Designing a minibinder against a Rhizobium DUF596 domain-containing protein

The target, a DUF596 domain-containing protein from Rhizobium, has this sequence: MKKQWEEIVELSEFWAFNGLWMFIRDEYKNFSEARKVFLGIVEELLAHGRIKLSKRGALLESSVIEQISLLEQALPVDRREMVFGSAAASSSLPGQIEDFDQMAEDAKIAEESLWFFREECPAGVVWIRDDGSEEWT

The starting design is a helical minibinder of 63 residues: MDRAKIAGIVAELAELGGLDERAVESIVFYLLYRYGDPDKTLEELREEVKDLYERVIEALRRR

This is the structural model for those sequences.
């Protein structure tokens, strides 16, 4: 794993997925680049047994490739989709969009991170310690 | 930052915001990473974190 990625992981380890997202966004301001980095980091962590993914209190049993595909298909492709949802820029009130646009960047990143707690997010993270014990987030 | 040191603040802010404690915990830690001062006492950090988080929550609620 790249040194820069390992530094992000060290900050994020043992916290919920929204933490990992925020530390990535702090380093990668371009949304599309950050999205690729998130998927890349998660794939490496899965492949090395440092995390597992969970849904509704149960570990996912699919392959690493299938789990990354699941995340990639669900993860929003831009900031607006992540914050307001894919179905409807038109269903959001214009004032809500204007209010968001005026927020400080770190508040916008925090708002993006709440996506990981929405129904659209297909999985949460379980961190695996060196002794094999699990930290459920 | 030690998760236990912020647990009380996280619980208070999660209740105020109507958010999952795990989501708030990560947000508080991120804000402390960005804006925290390692030389501050726990009491100073509690007030600073509360002020920062309330500003973020107020901005989020304007959605």

The starting site is a largely nonpolar patch formed by target Leu11, Trp15, Met22, Phe23, Ala110 and Phe117, bordered by acidic Asp26 and Asp106. The binder lays its second helix across it, while its third reaches target Met103 and Ala107. All structures and binding outcomes here come from computer models, not measurements. Substitutions are always in the binder, and each trial builds on the current lead, initially the starting design.

If the binder is given Arg3→Tyr, Arg22→Tyr and Glu25→Tyr, it is predicted to bind far worse. Position 3 loses its salt bridge to target Glu135, its hydrogen bond to the Phe14 backbone and its packing on Trp15. The other tyrosines only touch target rings that were already contacted, and the binder shifts.

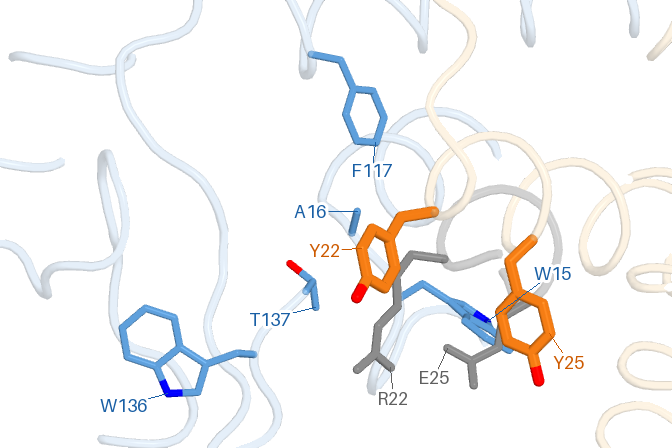
Arg22→Tyr and Glu25→Tyr near target Trp15 and Phe117, with old side chains gray, new ones orange and target residues blue. In every panel, a dashed line is a polar contact in that particular model; only those that persist from model to model count as bonds in the text.

The next trial is Ser26→Pro, Tyr30→Phe and Leu31→Phe, and predicted binding improves. Pro26 trades a hydrogen bond to target Asn18 for packing on Trp15 and Gly19. Phe30 gives up the hydroxyl's bond to target Asp26 but stays on Met22 and Phe23, while Phe31 reaches Asp106 and Ala110, where leucine made little contact. Fuller nonpolar coverage may outweigh the lost bonds. This becomes the current lead.

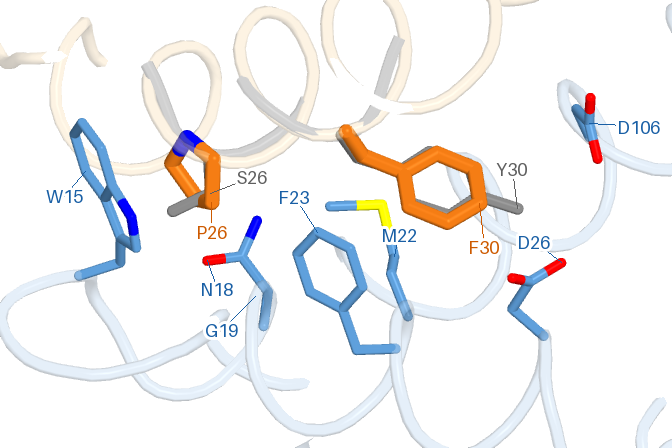
Tyr30→Phe and Ser26→Pro beside target Trp15, Asn18, Met22 and Phe23.

The Arg3→Met, Tyr35→Lys and Val56→Ile variant is predicted to bind less strongly than the current lead. Ile56 moves from target Ala107 to Glu111 and Leu114, but Met3 and Lys35 make no lasting contact. Tyr35 had covered target Met103 and hydrogen-bonded to Asp106, and a nearby positive charge does not appear to replace that.

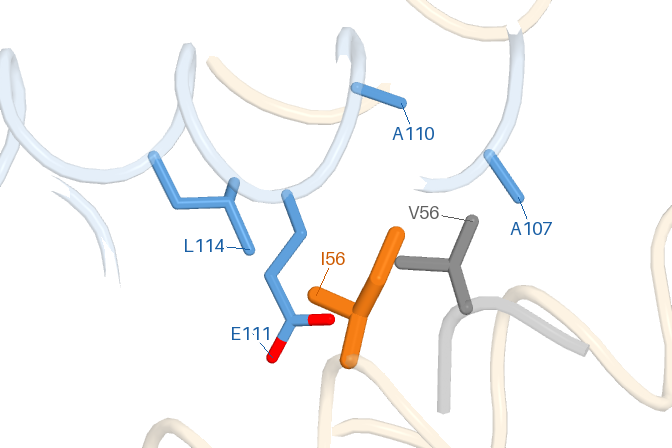
Val56→Ile among target Ala107, Glu111 and Leu114.

With Ile27→Tyr, Tyr35→Ile and Leu52→Ile, the binder is expected to bind far worse. Tyr27 adds hydrogen bonds to target Asn18 and Ser113, and Ile52 adds Ala107, but position 27 leaves target Leu114 and Ile35 loses the tyrosine's contacts. New hydrogen bonds do not guarantee a better design.

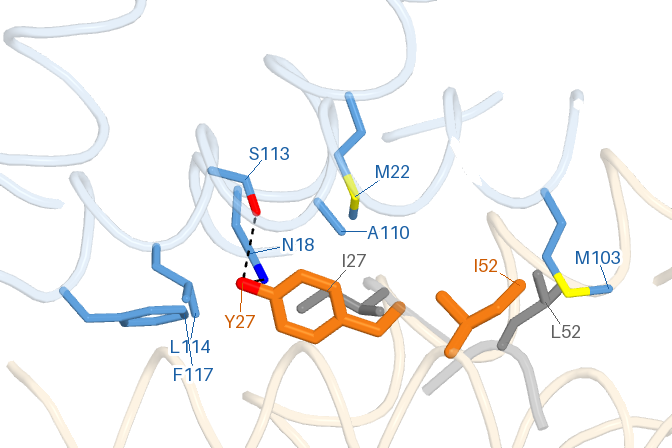
Ile27→Tyr and Leu52→Ile near target Asn18, Met103 and Ser113.

For Arg22→Ala, Ala23→Met and Phe30→Met, predicted binding falls sharply. Ala22 only grazes target Phe117, Met23 gains no new partner, and Met30 keeps target Met22 and Phe23 while losing Asp26 and Asp106. A flexible chain may fill this space less well than a flat ring.

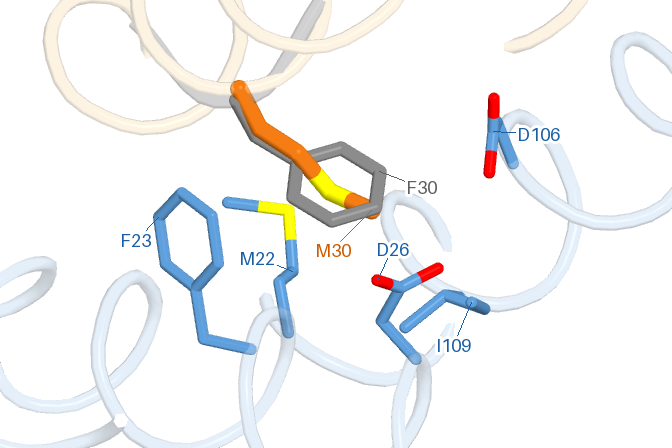
Phe30→Met beside target Met22, Phe23, Asp26 and Asp106.

The Phe29→Leu, Phe30→Leu and Tyr35→Asn variant appears, in the model, to bind far less strongly. It settles into no reliable position, so its contacts cannot be read. The rings it gives up had covered target Trp15, Met22, Phe23 and Met103, much of the nonpolar site.

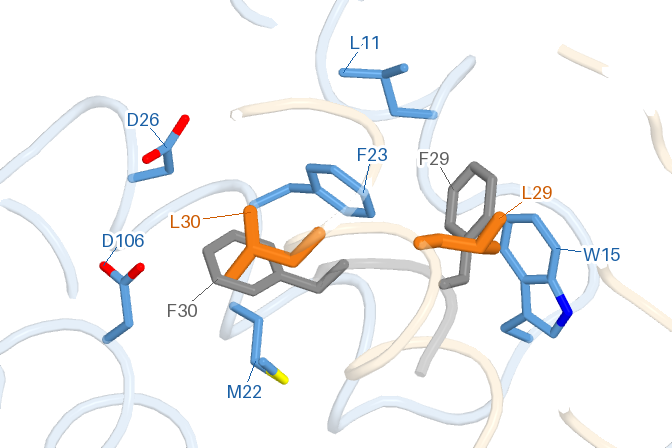
Phe30→Leu and Phe29→Leu with target Trp15, Met22 and Phe23.

Given Ile27→Tyr and Phe30→Met, the binder is expected to bind far worse. Again its placement is uncertain. Both original side chains lay against target Met22, so enlarging one and making the other flexible may spoil a shared fit.

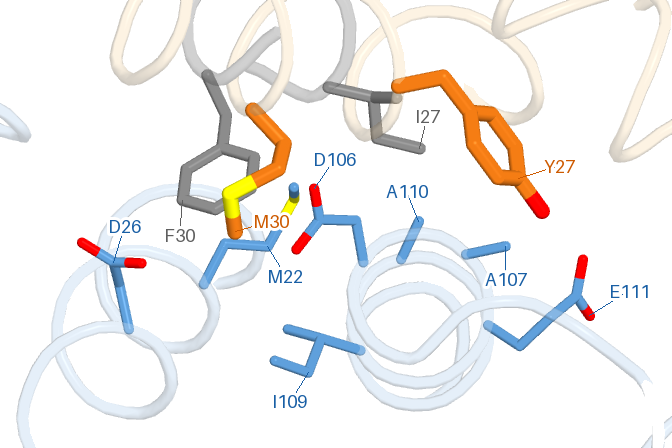
Ile27→Tyr and Phe30→Met near target Met22 and Ala110.

Next come Arg34→Lys and Arg55→Met, and modelled binding improves. Lys34 retains arginine's salt bridges to target Asp26 and Asp106 and now packs against them, although target Lys29 remains close. Met55 exchanges a salt bridge to target Asp101 for contact with Ala104, keeping Ala107. Either substitution could be responsible, and both are carried forward.

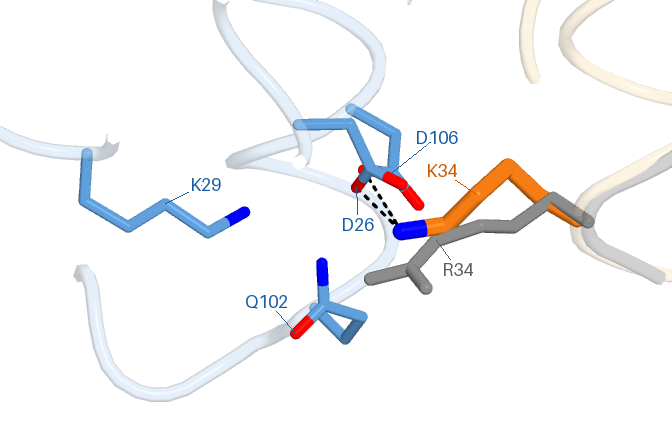
Arg34→Lys with target Asp26, Lys29 and Asp106.

The Gly17→His, Arg22→Pro and Glu25→Lys variant is predicted to bind far more strongly than the current lead. Where glycine had no lasting contact, His17 packs on target Ala87, Ala88 and Leu114 and hydrogen-bonds to Glu111. Pro22 stays on target Phe117, dropping a bond to the Thr137 backbone, and Lys25 stays on Trp15. The binder shifts, releasing its Arg3 contacts and bringing its Ile9 onto target Gln96, Ile97 and Met103. This new seating of the first helix plausibly explains the gain, and the variant becomes the current lead.

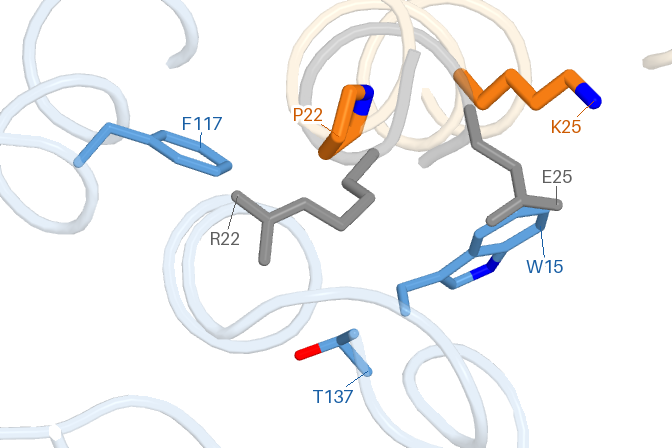
Arg22→Pro and Glu25→Lys beside target Trp15, Phe117 and Thr137.

If given Leu13→Ile, Phe29→Tyr and Tyr33→His, the binder is predicted to bind far worse. Ile13 loses target Pro94 and Glu111, and Tyr29 loses Leu11, while His33 keeps the tyrosine's partners. The binder moves and its Ile9 disengages, suggesting that this seating is sensitive to modest changes of shape.

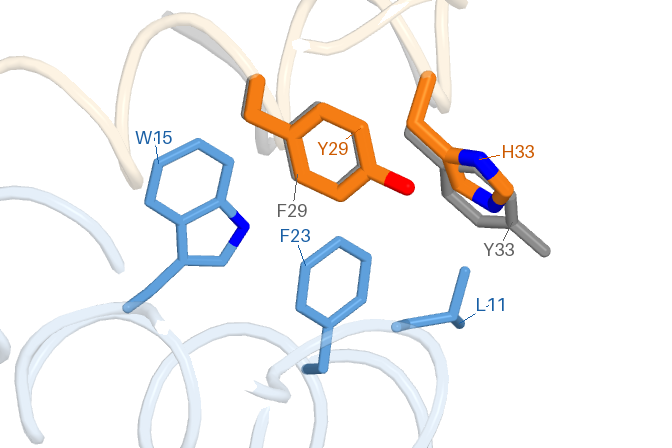
Phe29→Tyr and Tyr33→His against target Leu11, Trp15 and Phe23.

For Leu13→Asp, Phe30→Ile and Tyr33→Lys, predicted binding drops steeply. No dependable complex emerges. Aspartate brings a negative charge to a position that faced target Glu111, and target Phe23 loses aromatic partners, either of which could be costly.

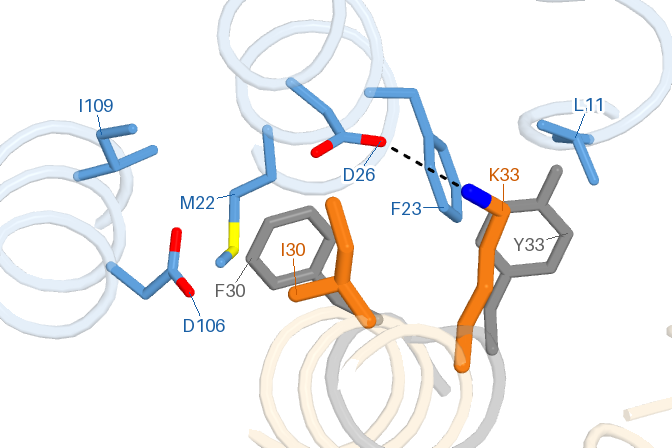
Phe30→Ile and Tyr33→Lys near target Leu11, Met22 and Phe23.

The Glu12→Ser and Ala23→Ile variant looks weaker than the current lead in the model. Glu12 had packed on target Pro94 and hydrogen-bonded to the backbone of Gly95 and Gln96, a loop that serine is probably too short to reach. Ile23 merely repeats alanine's contacts with target Asn18 and Phe117.

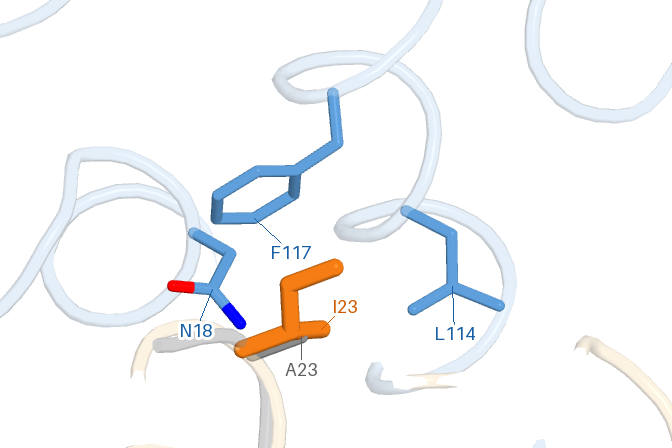
Ala23→Ile beside target Asn18, Leu114 and Phe117.

With Phe30→His and Arg46→Glu, the binder is expected to bind far worse. His30 gains a hydrogen bond to target Asp26 but leaves Asp106. Arg46 had bonded to the backbone of target Glu10, Leu11 and Glu13, whereas glutamate cannot donate to carbonyl oxygens and may be repelled by this acidic stretch. The binder also shifts.

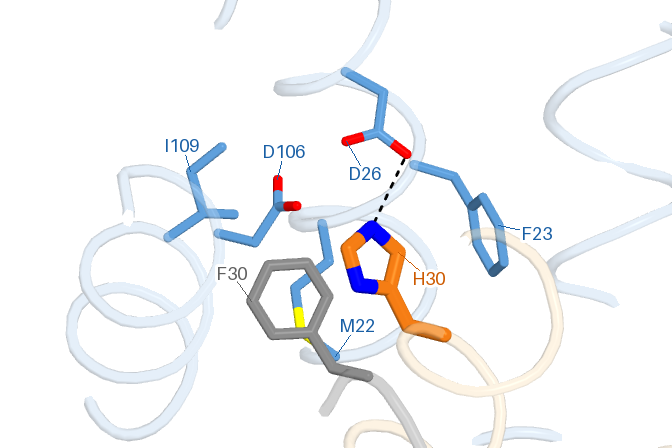
Phe30→His among target Met22, Phe23, Asp26 and Asp106.

His17→Phe and Lys34→Trp are tried next, and computed binding worsens greatly. Phe17 cannot hydrogen-bond to target Glu111 and loses histidine's packing too. Trp34 touches target Phe23 and Asp26 but forfeits the salt bridges. Both spots seem to need polar chemistry more than bulk.

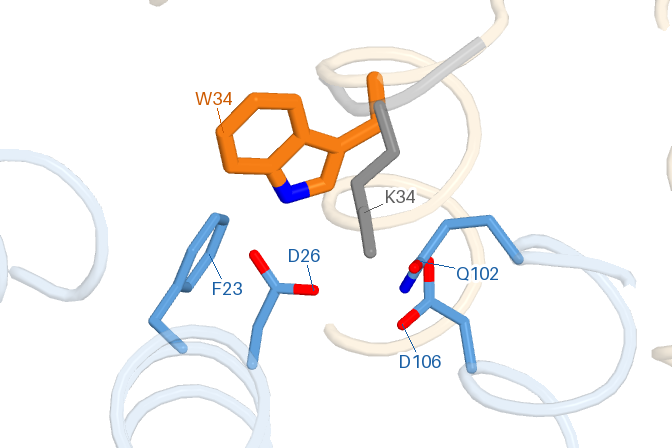
Lys34→Trp near target Phe23, Asp26 and Asp106.

The Leu16→Met, His17→Arg and Val49→Ala variant is predicted to bind less strongly. Met16 leaves target Ala87 for Ser92, Leu93 and Pro94. Arg17 bonds to the target's Ser92 backbone instead of pairing with Glu111, and Ala49 scarcely reaches Trp15. The new loop contacts apparently fail to repay these losses.

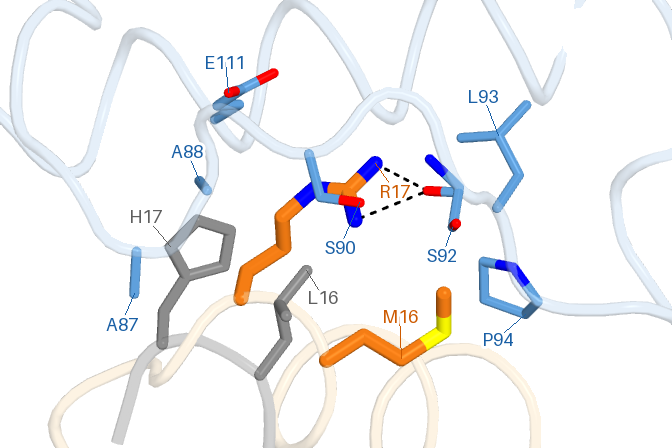
His17→Arg and Leu16→Met by target Ala87, Ser92, Pro94 and Glu111.

Given Phe29→Leu, Phe30→Tyr and Lys34→Pro, the binder is predicted to bind worse. Leu29 loses target Leu11, while Tyr30 keeps phenylalanine's partners and adds Ile109. Pro34 removes the salt bridges to target Asp26 and Asp106 and may strain the helix, so the loss cannot be pinned on the tyrosine.

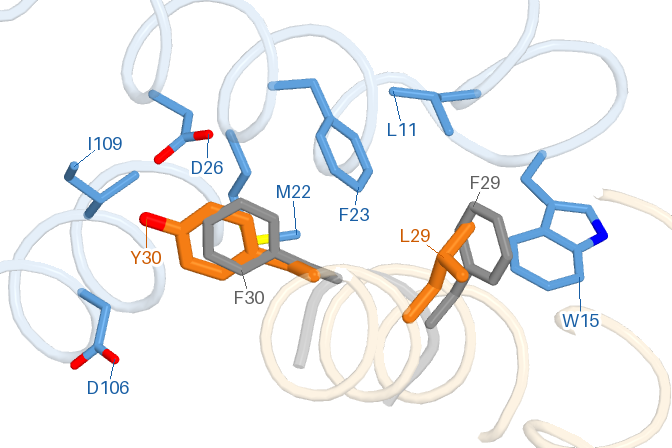
Phe30→Tyr and Phe29→Leu with target Leu11, Phe23 and Ile109.

For Lys5→Asp, Glu12→Lys and Ala23→Leu, predicted binding declines sharply. Lys12 touches target Leu93 but loses glutamate's bonds to the Gly95 and Gln96 backbone. Position 5 had little contact to lose, and Leu23 adds target Leu114. Binder Leu13 and Leu16 also lose packing, suggesting a loosened first helix.

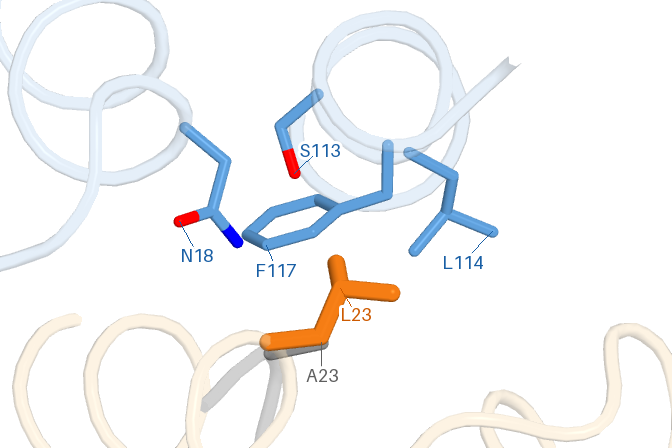
Ala23→Leu beside target Asn18, Leu114 and Phe117.

The Asp2→Ile, Gly8→Glu and Ala59→Thr variant is expected to bind less strongly than the current lead. None of the new side chains holds a target contact, yet binder Ile9 and Glu12 lose backbone hydrogen bonds to target Gln96 and Gly95. Gly8 lay near target Gln96, so crowding is possible, but the contacts do not settle the cause.

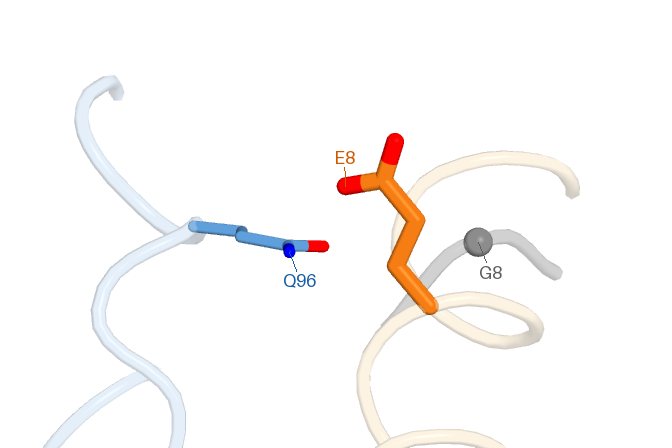
Gly8→Glu near target Gln96.

The best design overall carries Gly17→His, Arg22→Pro, Glu25→Lys, Ser26→Pro, Tyr30→Phe, Leu31→Phe, Arg34→Lys and Arg55→Met. It is predicted to bind far better than the start, with a confidently modelled interface.

Its sequence is: MDRAKIAGIVAELAELHGLDEPAVKPIVFFFLYKYGDPDKTLEELREEVKDLYEMVIEALRRR

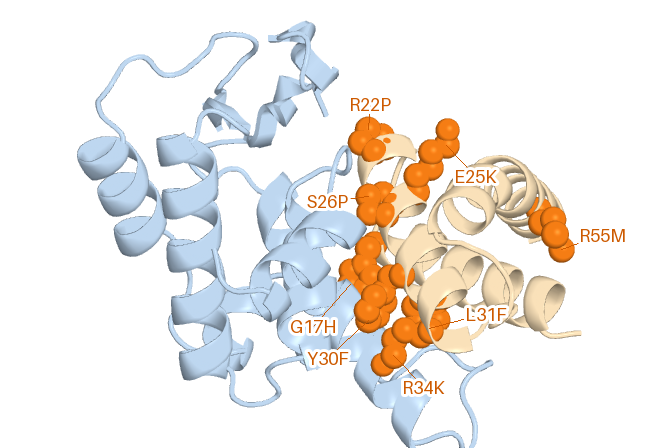
The final complex, with the target pale blue, the binder pale orange and side chains that differ from the start as orange spheres.

Because substitutions came in groups, preferences at single positions are inferences. The predictions favor a nonpolar face on the second helix, with Pro26 on target Trp15, Ile27 and Phe30 on Met22, Phe29 and Tyr33 on Leu11 and Phe23, and Phe31 on Met103. At the acidic border they favor Lys34 between target Asp26 and Asp106, and Tyr35 for both packing and hydrogen bonding. From the third helix, they favor Arg46 as a donor to the target backbone around Leu11.

On the first helix, the predictions favor His17 against target Glu111, with Ile9, Glu12 and Leu13 holding the loop from target Pro94 to Ile97. They disfavor designs that replace the rings at binder positions 29, 30 or 35 with nonaromatic side chains, enlarge Ala23 or Ile27, remove the charge at 34, or reverse it at 12 or 46. They also warn against disturbing binder Ile9, which loses its hydrogen bond to target Gln96 in every variant of the final design that can be placed reliably.